Designing a minibinder against a Halobacteriales HEPN domain protein

The target is a MAE-28990/MAE-18760-like HEPN domain-containing protein from Halobacteriales.

Target sequence: MDPYCESAENLDRLRLKIGHLEEEWQEIYENWDDRENIRSVEEDIIPLIISTHAAIEDLTAHLILAFVVKDSFSERAFEYFYSGMSQSHRERLLVNCEILSNQTQGRISNFKGLRNDVAHGTFMQIGWHRDDVPKKMNDAFEVLNKFERAFTDREFIEEIYQGNNKI

Starting binder: MTFEEQRQLIVDFMEEAEAEGIDIEDITFSSLKEEYPEEFKDLNNEDKISVYLLMDFLKHEYLENGITLEELRGIS

A model of the two together, with the target as the first chain:
Amino acid sequence: MDPYCESAENLDRLRLKIGHLEEEWQEIYENWDDRENIRSVEEDIIPLIISTHAAIEDLTAHLILAFVVKDSFSERAFEYFYSGMSQSHRERLLVNCEILSNQTQGRISNFKGLRNDVAHGTFMQIGWHRDDVPKKMNDAFEVLNKFERAFTDREFIEEIYQGNNKI
Amino acid sequence: MTFEEQRQLIVDFMEEAEAEGIDIEDITFSSLKEEYPEEFKDLNNEDKISVYLLMDFLKHEYLENGITLEELRGIS
């Protein structure tokens, strides 16, 4: 099987995962201001932040692969762009290619900061009621939706190729 | 511009840089464009993106995996 065909199947799985993550966010957000549910919100939001960040990383890698000249690259190139490159390097490459906007890169960076707060335990010190969490979650899903458009919306991808739009 | 033309142009540039004592790590898409302005004057954005990504990959193979410039000319 052609590696690029395997990438398309993985993209379908990522799309289903994103839908599930977005449903989980909506359920948590409906109860965001319920102070008697703080432990339940904490148990749900922390893994959601981690999973949402992982989805951003997976789609960033797939985005690079979507723009690589398919029949011209070896399995080594696929491994490099998908597995061997840091997320920061992928983001810079996409910005330099004028595929990804600086605004979207900033949103990704801000969300990475939220994920790091969760991973290092500082999230609990400030509390889950931080005013910036809903904004950062909504921004993350806007990023994911723009990435999905780059795979499914032919007019959008053609505008990117023409230099008339960016993710 | 075909993939093979892009690959040859990038490898040619890497060879010139090496012969002049320029560190391959320091060459950029901008320096490639400056060296070959006629090849890039009418290049559409899709081809520019392709060249940018290919150059990033070929530099990585040379610098990190020890792939020779001769071998890079044959990568497919």

All structures and binding outcomes described here are computed, and none has been measured.

The first mutant, D56Q+F57Y, is a poorer predicted binder than the starting design. Both positions lie on the binder's third helix. Asp56 hydrogen bonds to target Tyr80 and His89 and rests against Leu93, whereas the longer, neutral Gln only grazes Tyr80. Tyr57 keeps the contacts Phe made with target Arg76, Ala77, Tyr80 and Phe81, so the lost hydrogen bonds are the likelier cause.

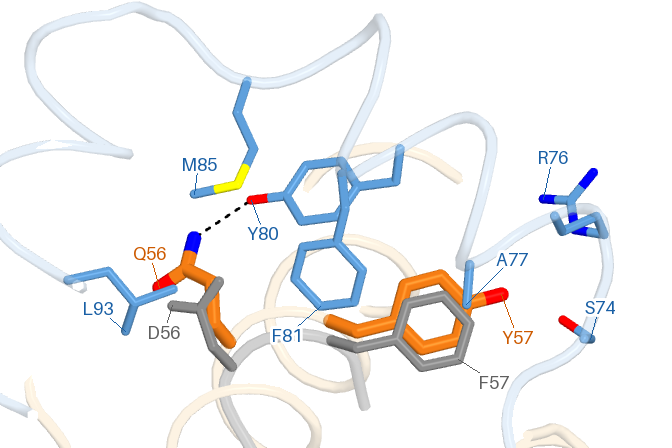
D56Q and F57Y near target Arg76, Tyr80 and Phe81, with old side chains in gray, new ones in orange and target residues in blue. In every panel, a dashed line is a polar contact in that particular model; the discussion ignores those that don't recur across predictions.

With F40L+N45Q, predicted binding is stronger, and this becomes the running best. Binder position 40, in a loop, makes no lasting target contact with either side chain. On the third helix, Asn45 hydrogen bonds to the backbone of target Gln162; Gln instead reaches the backbone of Cys97 and lies against Tyr161, Gln162 and Gly163. Binder Lys48 also gains a salt bridge to target Glu98. The longer amide plausibly suits this site, though the two replacements are not tested separately.

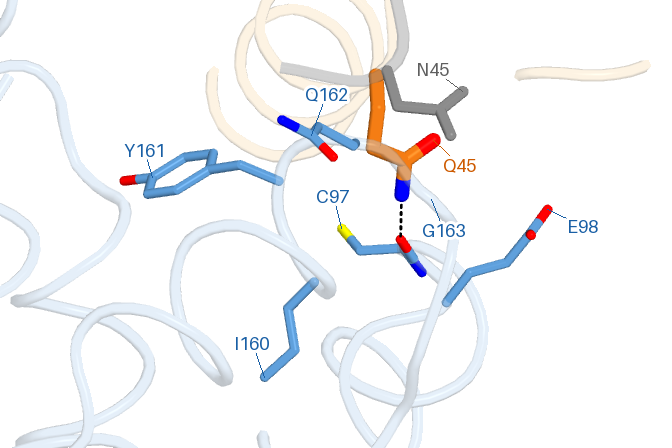
N45Q beside target Cys97, Tyr161, Gln162 and Gly163.

F3Y+L53E is strongly disfavored by the calculation, which cannot place the binder reliably. In the running best, Phe3 on the first helix lies against target Ser72 and Phe73, and Leu53 on the third sits among target Val68, Phe81 and Leu93. Burying a carboxylate in that hydrophobic patch should be costly, but the added hydroxyl at position 3 may contribute too.

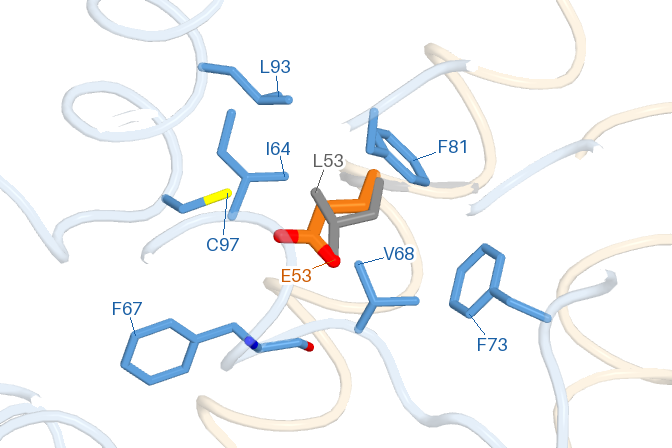
L53E, laid onto the earlier design's pose, near target Val68, Phe81 and Leu93.

Y52S+D56N+S76H is predicted to impair binding severely. Binder Tyr52 covers target Asn96 and Cys97 and hydrogen bonds to the Asn96 backbone, while Ser scarcely reaches Cys97. Asn56 stays against target Leu93 but loses the hydrogen bonds to Tyr80 and His89. At the binder's C-terminus, His gives up the hydrogen bonds Ser76 makes with target Ser72 and Ser74. Any of these losses could matter.

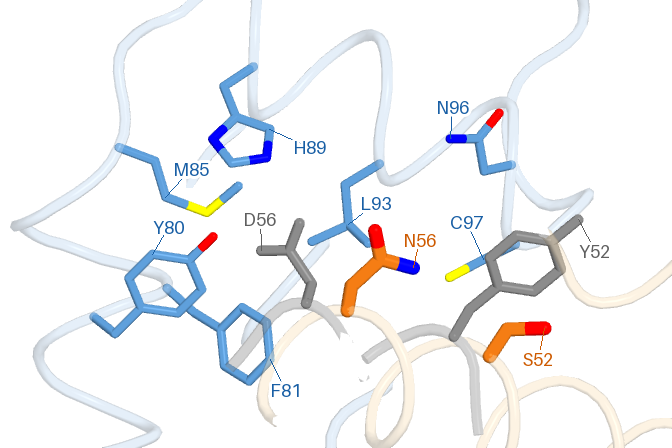
Y52S and D56N with target Tyr80, His89, Leu93, Asn96 and Cys97.

Predicted binding is also much weaker for S50T+D56N+F57L, which has no dependable docked structure. Binder Ser50 only brushes target Phe73, so it has little to lose. More likely, removing the charge of Asp56 and the ring of Phe57 weakens the hold around target Tyr80.

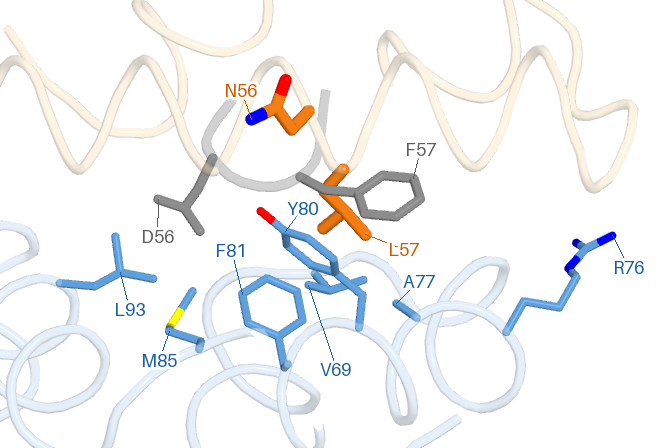
D56N and F57L near target Ala77, Tyr80, Phe81 and Leu93.

L53F+D56K+E61Q is a far poorer predicted binder, again without a trustworthy placement. It puts a bulkier side chain where Leu53 meets target Val68, Phe81 and Leu93, reverses the charge facing Tyr80 and His89, and neutralizes binder Glu61, which forms a salt bridge with target Arg76. Their effects cannot be separated.

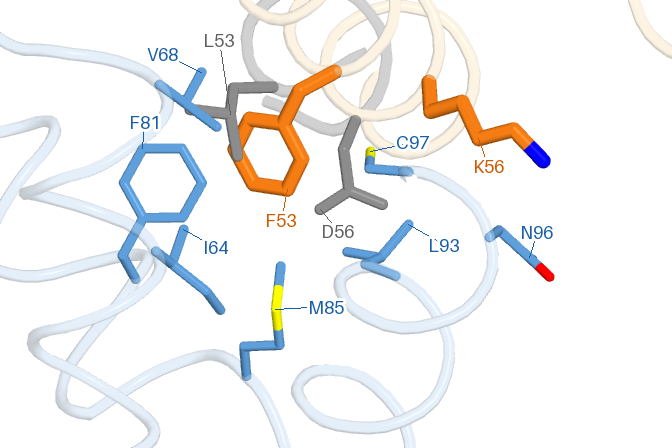
L53F and D56K among target Val68, Phe81 and Leu93.

The calculation favors F57Y+N65E, which joins F40L+N45Q in the running best. Tyr57 retains the contacts with target Ala77, Tyr80 and Phe81 but loses the one with Arg76. Further along the third helix, Asn65 hardly reaches that arginine, whereas Glu forms a salt bridge with it alongside binder Glu61. The new charge pair is a plausible source of the gain. Tyr57 appears acceptable, which strengthens the suspicion against D56Q in the first mutant.

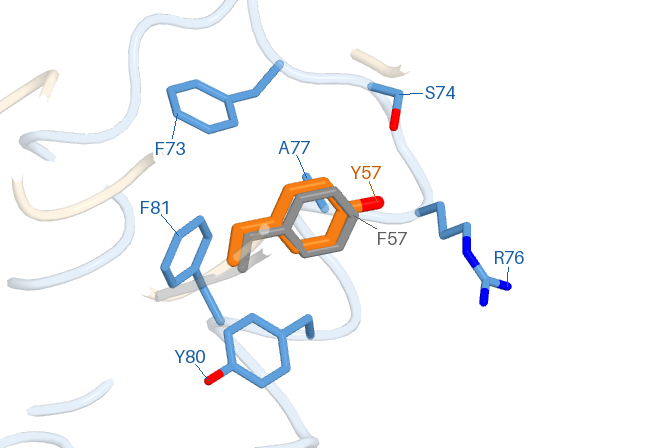
F57Y against target Arg76, Ala77, Tyr80 and Phe81.

L54M+E61Q+S76F is predicted to be harmful. Met54 lies against target Phe73 just as Leu does. Gln61, however, loses the salt bridge to target Arg76, and Phe at the binder's C-terminus abandons the hydrogen bonds to target Ser74. These polar losses probably account for the decline.

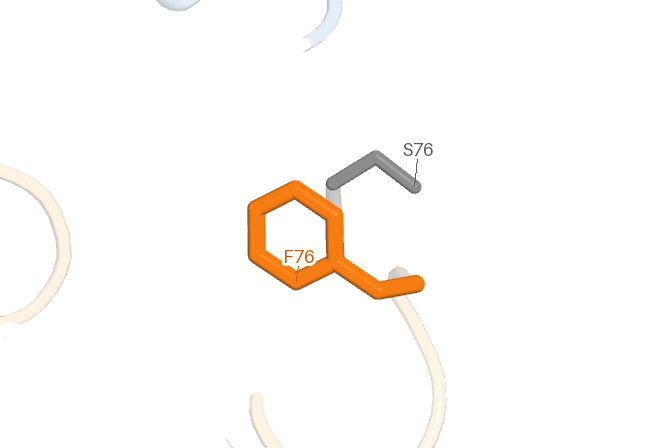
S76F, with the old binder laid onto the new pose and no target residue close enough to draw.

For F3Y+L54F+E61D, predicted binding is much weaker. Tyr3 keeps target Ser72 and Phe73 and adds Val69, and the shorter Asp61 still pairs with target Arg76. Phe54 loses the contact Leu makes with target Phe73, and backbone hydrogen bonds to target Asn96 and Ser74 disappear. The larger rings may fit poorly around Phe73, but the contacts do not fully explain so large a drop.

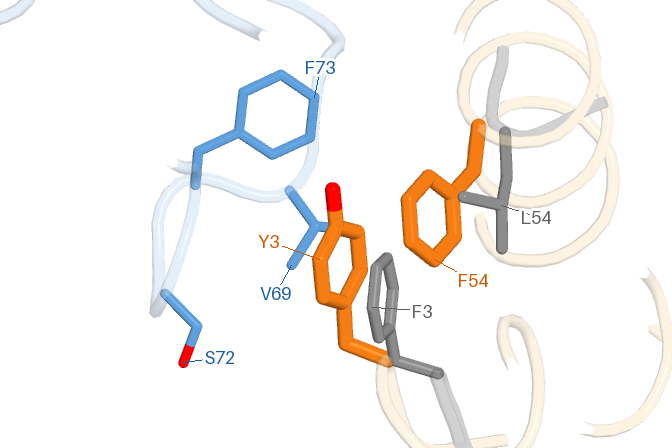
F3Y and L54F near target Val69, Ser72 and Phe73.

Q8D+L53S is disfavored by the calculation. Position 8, on the binder's first helix, has no persistent target contact before or after. Ser53 keeps only target Phe81, giving up Val68 and Leu93, while binder Phe3 leaves target Ser72 and Phe73 and binder Glu46 leaves Tyr161. Whether the smaller side chain or an indirect effect of Asp8 is responsible is unclear.

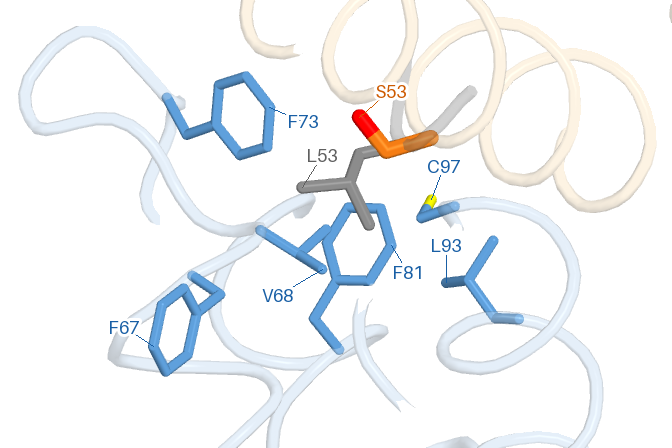
L53S facing target Val68, Phe81 and Leu93.

Q45R+S76N gives weaker predicted binding. Arg45 keeps the hydrogen bond Gln makes to the target Cys97 backbone and adds others to the backbones of Glu98, Ile160 and Tyr161. Binder Asn76 preserves the contacts with target Ser74. Yet binder positions 45, 46 and 49 all stop packing against target Tyr161, suggesting that the added hydrogen bonds do not repay the lost burial.

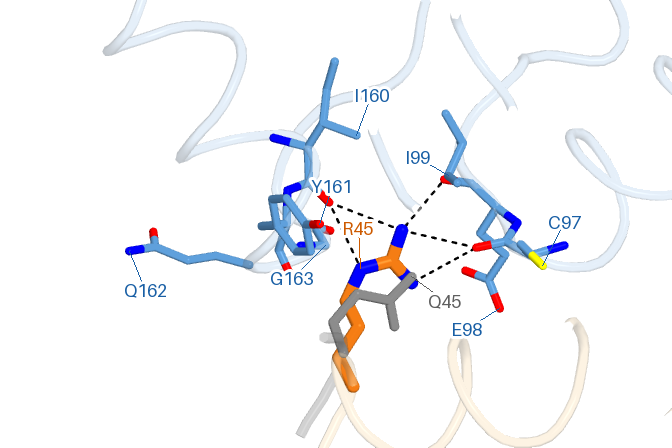
Q45R near target Cys97, Glu98, Ile160 and Tyr161.

L53S+I67K is predicted to be harmless, with essentially no change from the running best. Ser53 trades target Val68 and Leu93 for Phe73 while keeping Phe81, and binder Tyr57 also reaches Phe73. In a binder loop, Ile67 has no stable contact, and Lys brings a like charge near target Arg76 with no evident net penalty. Leucine therefore seems dispensable at position 53.

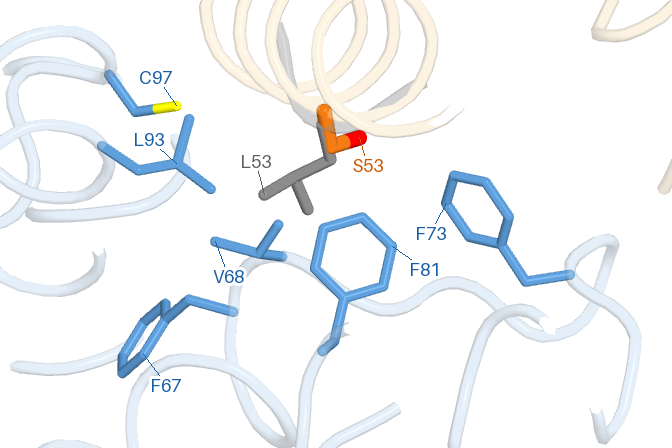
L53S near target Val68, Phe73, Phe81 and Leu93.

D23E+S50V leaves predicted binding about the same. Binder loop position 23 stays out of the interface. Where Ser50 skims target Phe73, Val rests against Asp71, and binder Glu46 gains a salt bridge to target Lys70. Lost contacts with target Val68, Ser74 and Tyr161 may offset these gains.

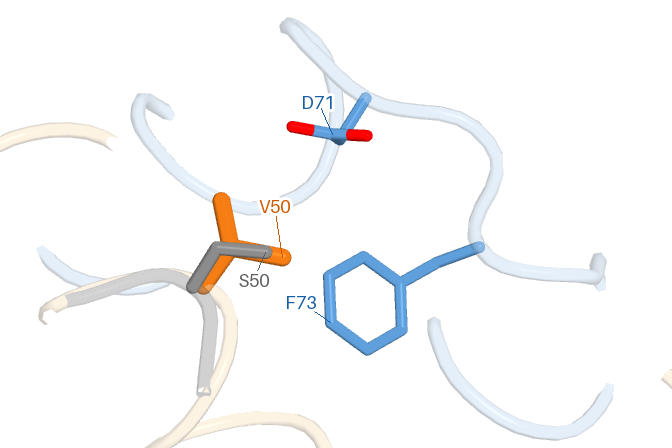
S50V beside target Asp71 and Phe73.

Y52I+L53S+L69F is predicted to improve binding, and all three replacements enter the running best. Ile52 covers target Asn96 and Cys97 as Tyr does, though without the backbone hydrogen bond. Ser53 keeps only target Phe81, and binder Tyr57 gains Phe73. Position 69, on the binder's fourth helix, has no regular target contact either way. The contacts do not readily explain the gain. Since L53S brings no improvement in its other combinations, Ile52, Phe69 or the combination may be responsible.

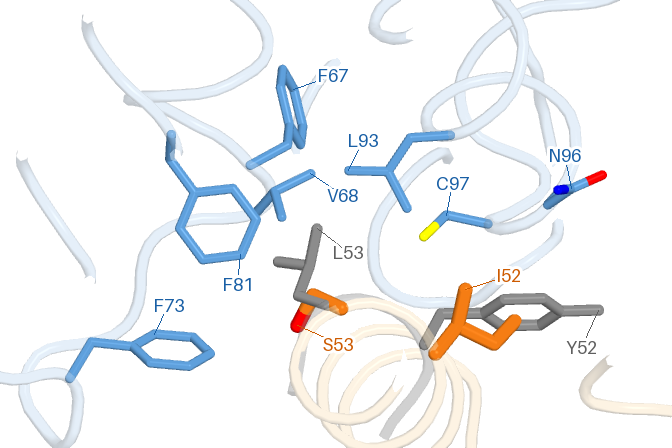
Y52I and L53S with target Phe81, Leu93, Asn96 and Cys97.

With F3L+S53G+I67V, predicted binding is effectively unchanged, and the running best stands. Leu3 meets target Ser72 and Phe73 as Phe does. Gly53 exchanges the packing of Ser against target Phe81 for glancing contacts with Val68, Phe81 and Leu93, and Val67, like Ile, only grazes target Arg76. Position 53 apparently can do without a side chain here.

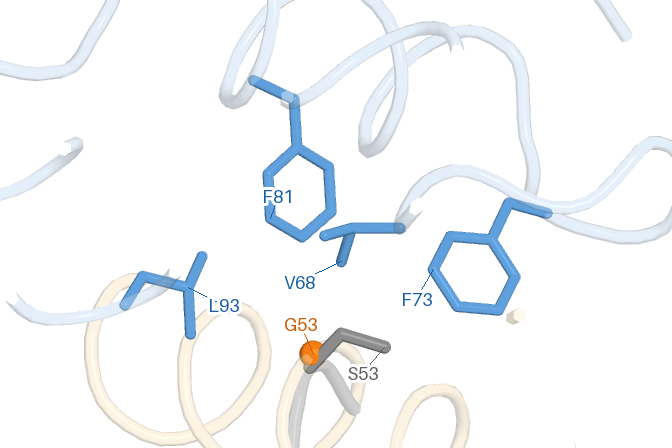
S53G facing target Val68, Phe81 and Leu93.

The overall best design carries F40L+N45Q+Y52I+L53S+F57Y+N65E+L69F. It is a much better predicted binder than the starting design, and its interface is modelled with confidence.

Final binder: MTFEEQRQLIVDFMEEAEAEGIDIEDITFSSLKEEYPEELKDLNQEDKISVISLMDYLKHEYLEEGITFEELRGIS

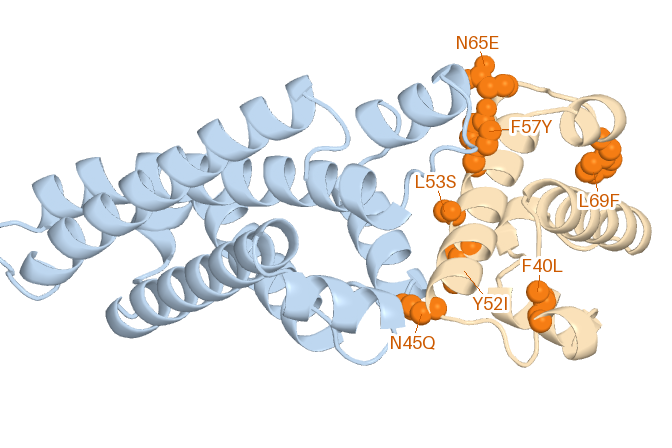
The final complex, with the target in pale blue, the binder in pale orange and side chains that differ from the start as orange spheres.

The predictions favor an interface carried by the binder's third helix, although every mutant combines replacements, so individual preferences are inferred. They favor Asp56 facing target Tyr80 and His89, since every mutant that replaces it fares worse, and an aromatic residue at 57 against target Tyr80 and Phe81. Target Arg76 appears best served by glutamates at binder positions 61 and 65. At the other end of the helix, the predictions favor Gln45 near target Cys97 and Tyr161, Lys48 opposite target Glu98, and substantial side chains with nonpolar surface, such as Ile, at 49 and 52 over target Cys97.

Around target Phe73, the calculation accepts Phe or Leu at binder position 3 and favors keeping Leu54, with the binder's terminal Ser76 hydrogen bonded to target Ser74. Binder position 53 can be Leu or something as small as Ser or Gly. The binder replacements to avoid are those seen only in poorer predicted binders, notably Glu or Phe at 53, Tyr at 3, Arg at 45, Ser at 52, Phe at 54, Leu at 57, bulky rings at 76, and any loss of the acid at 56 or 61.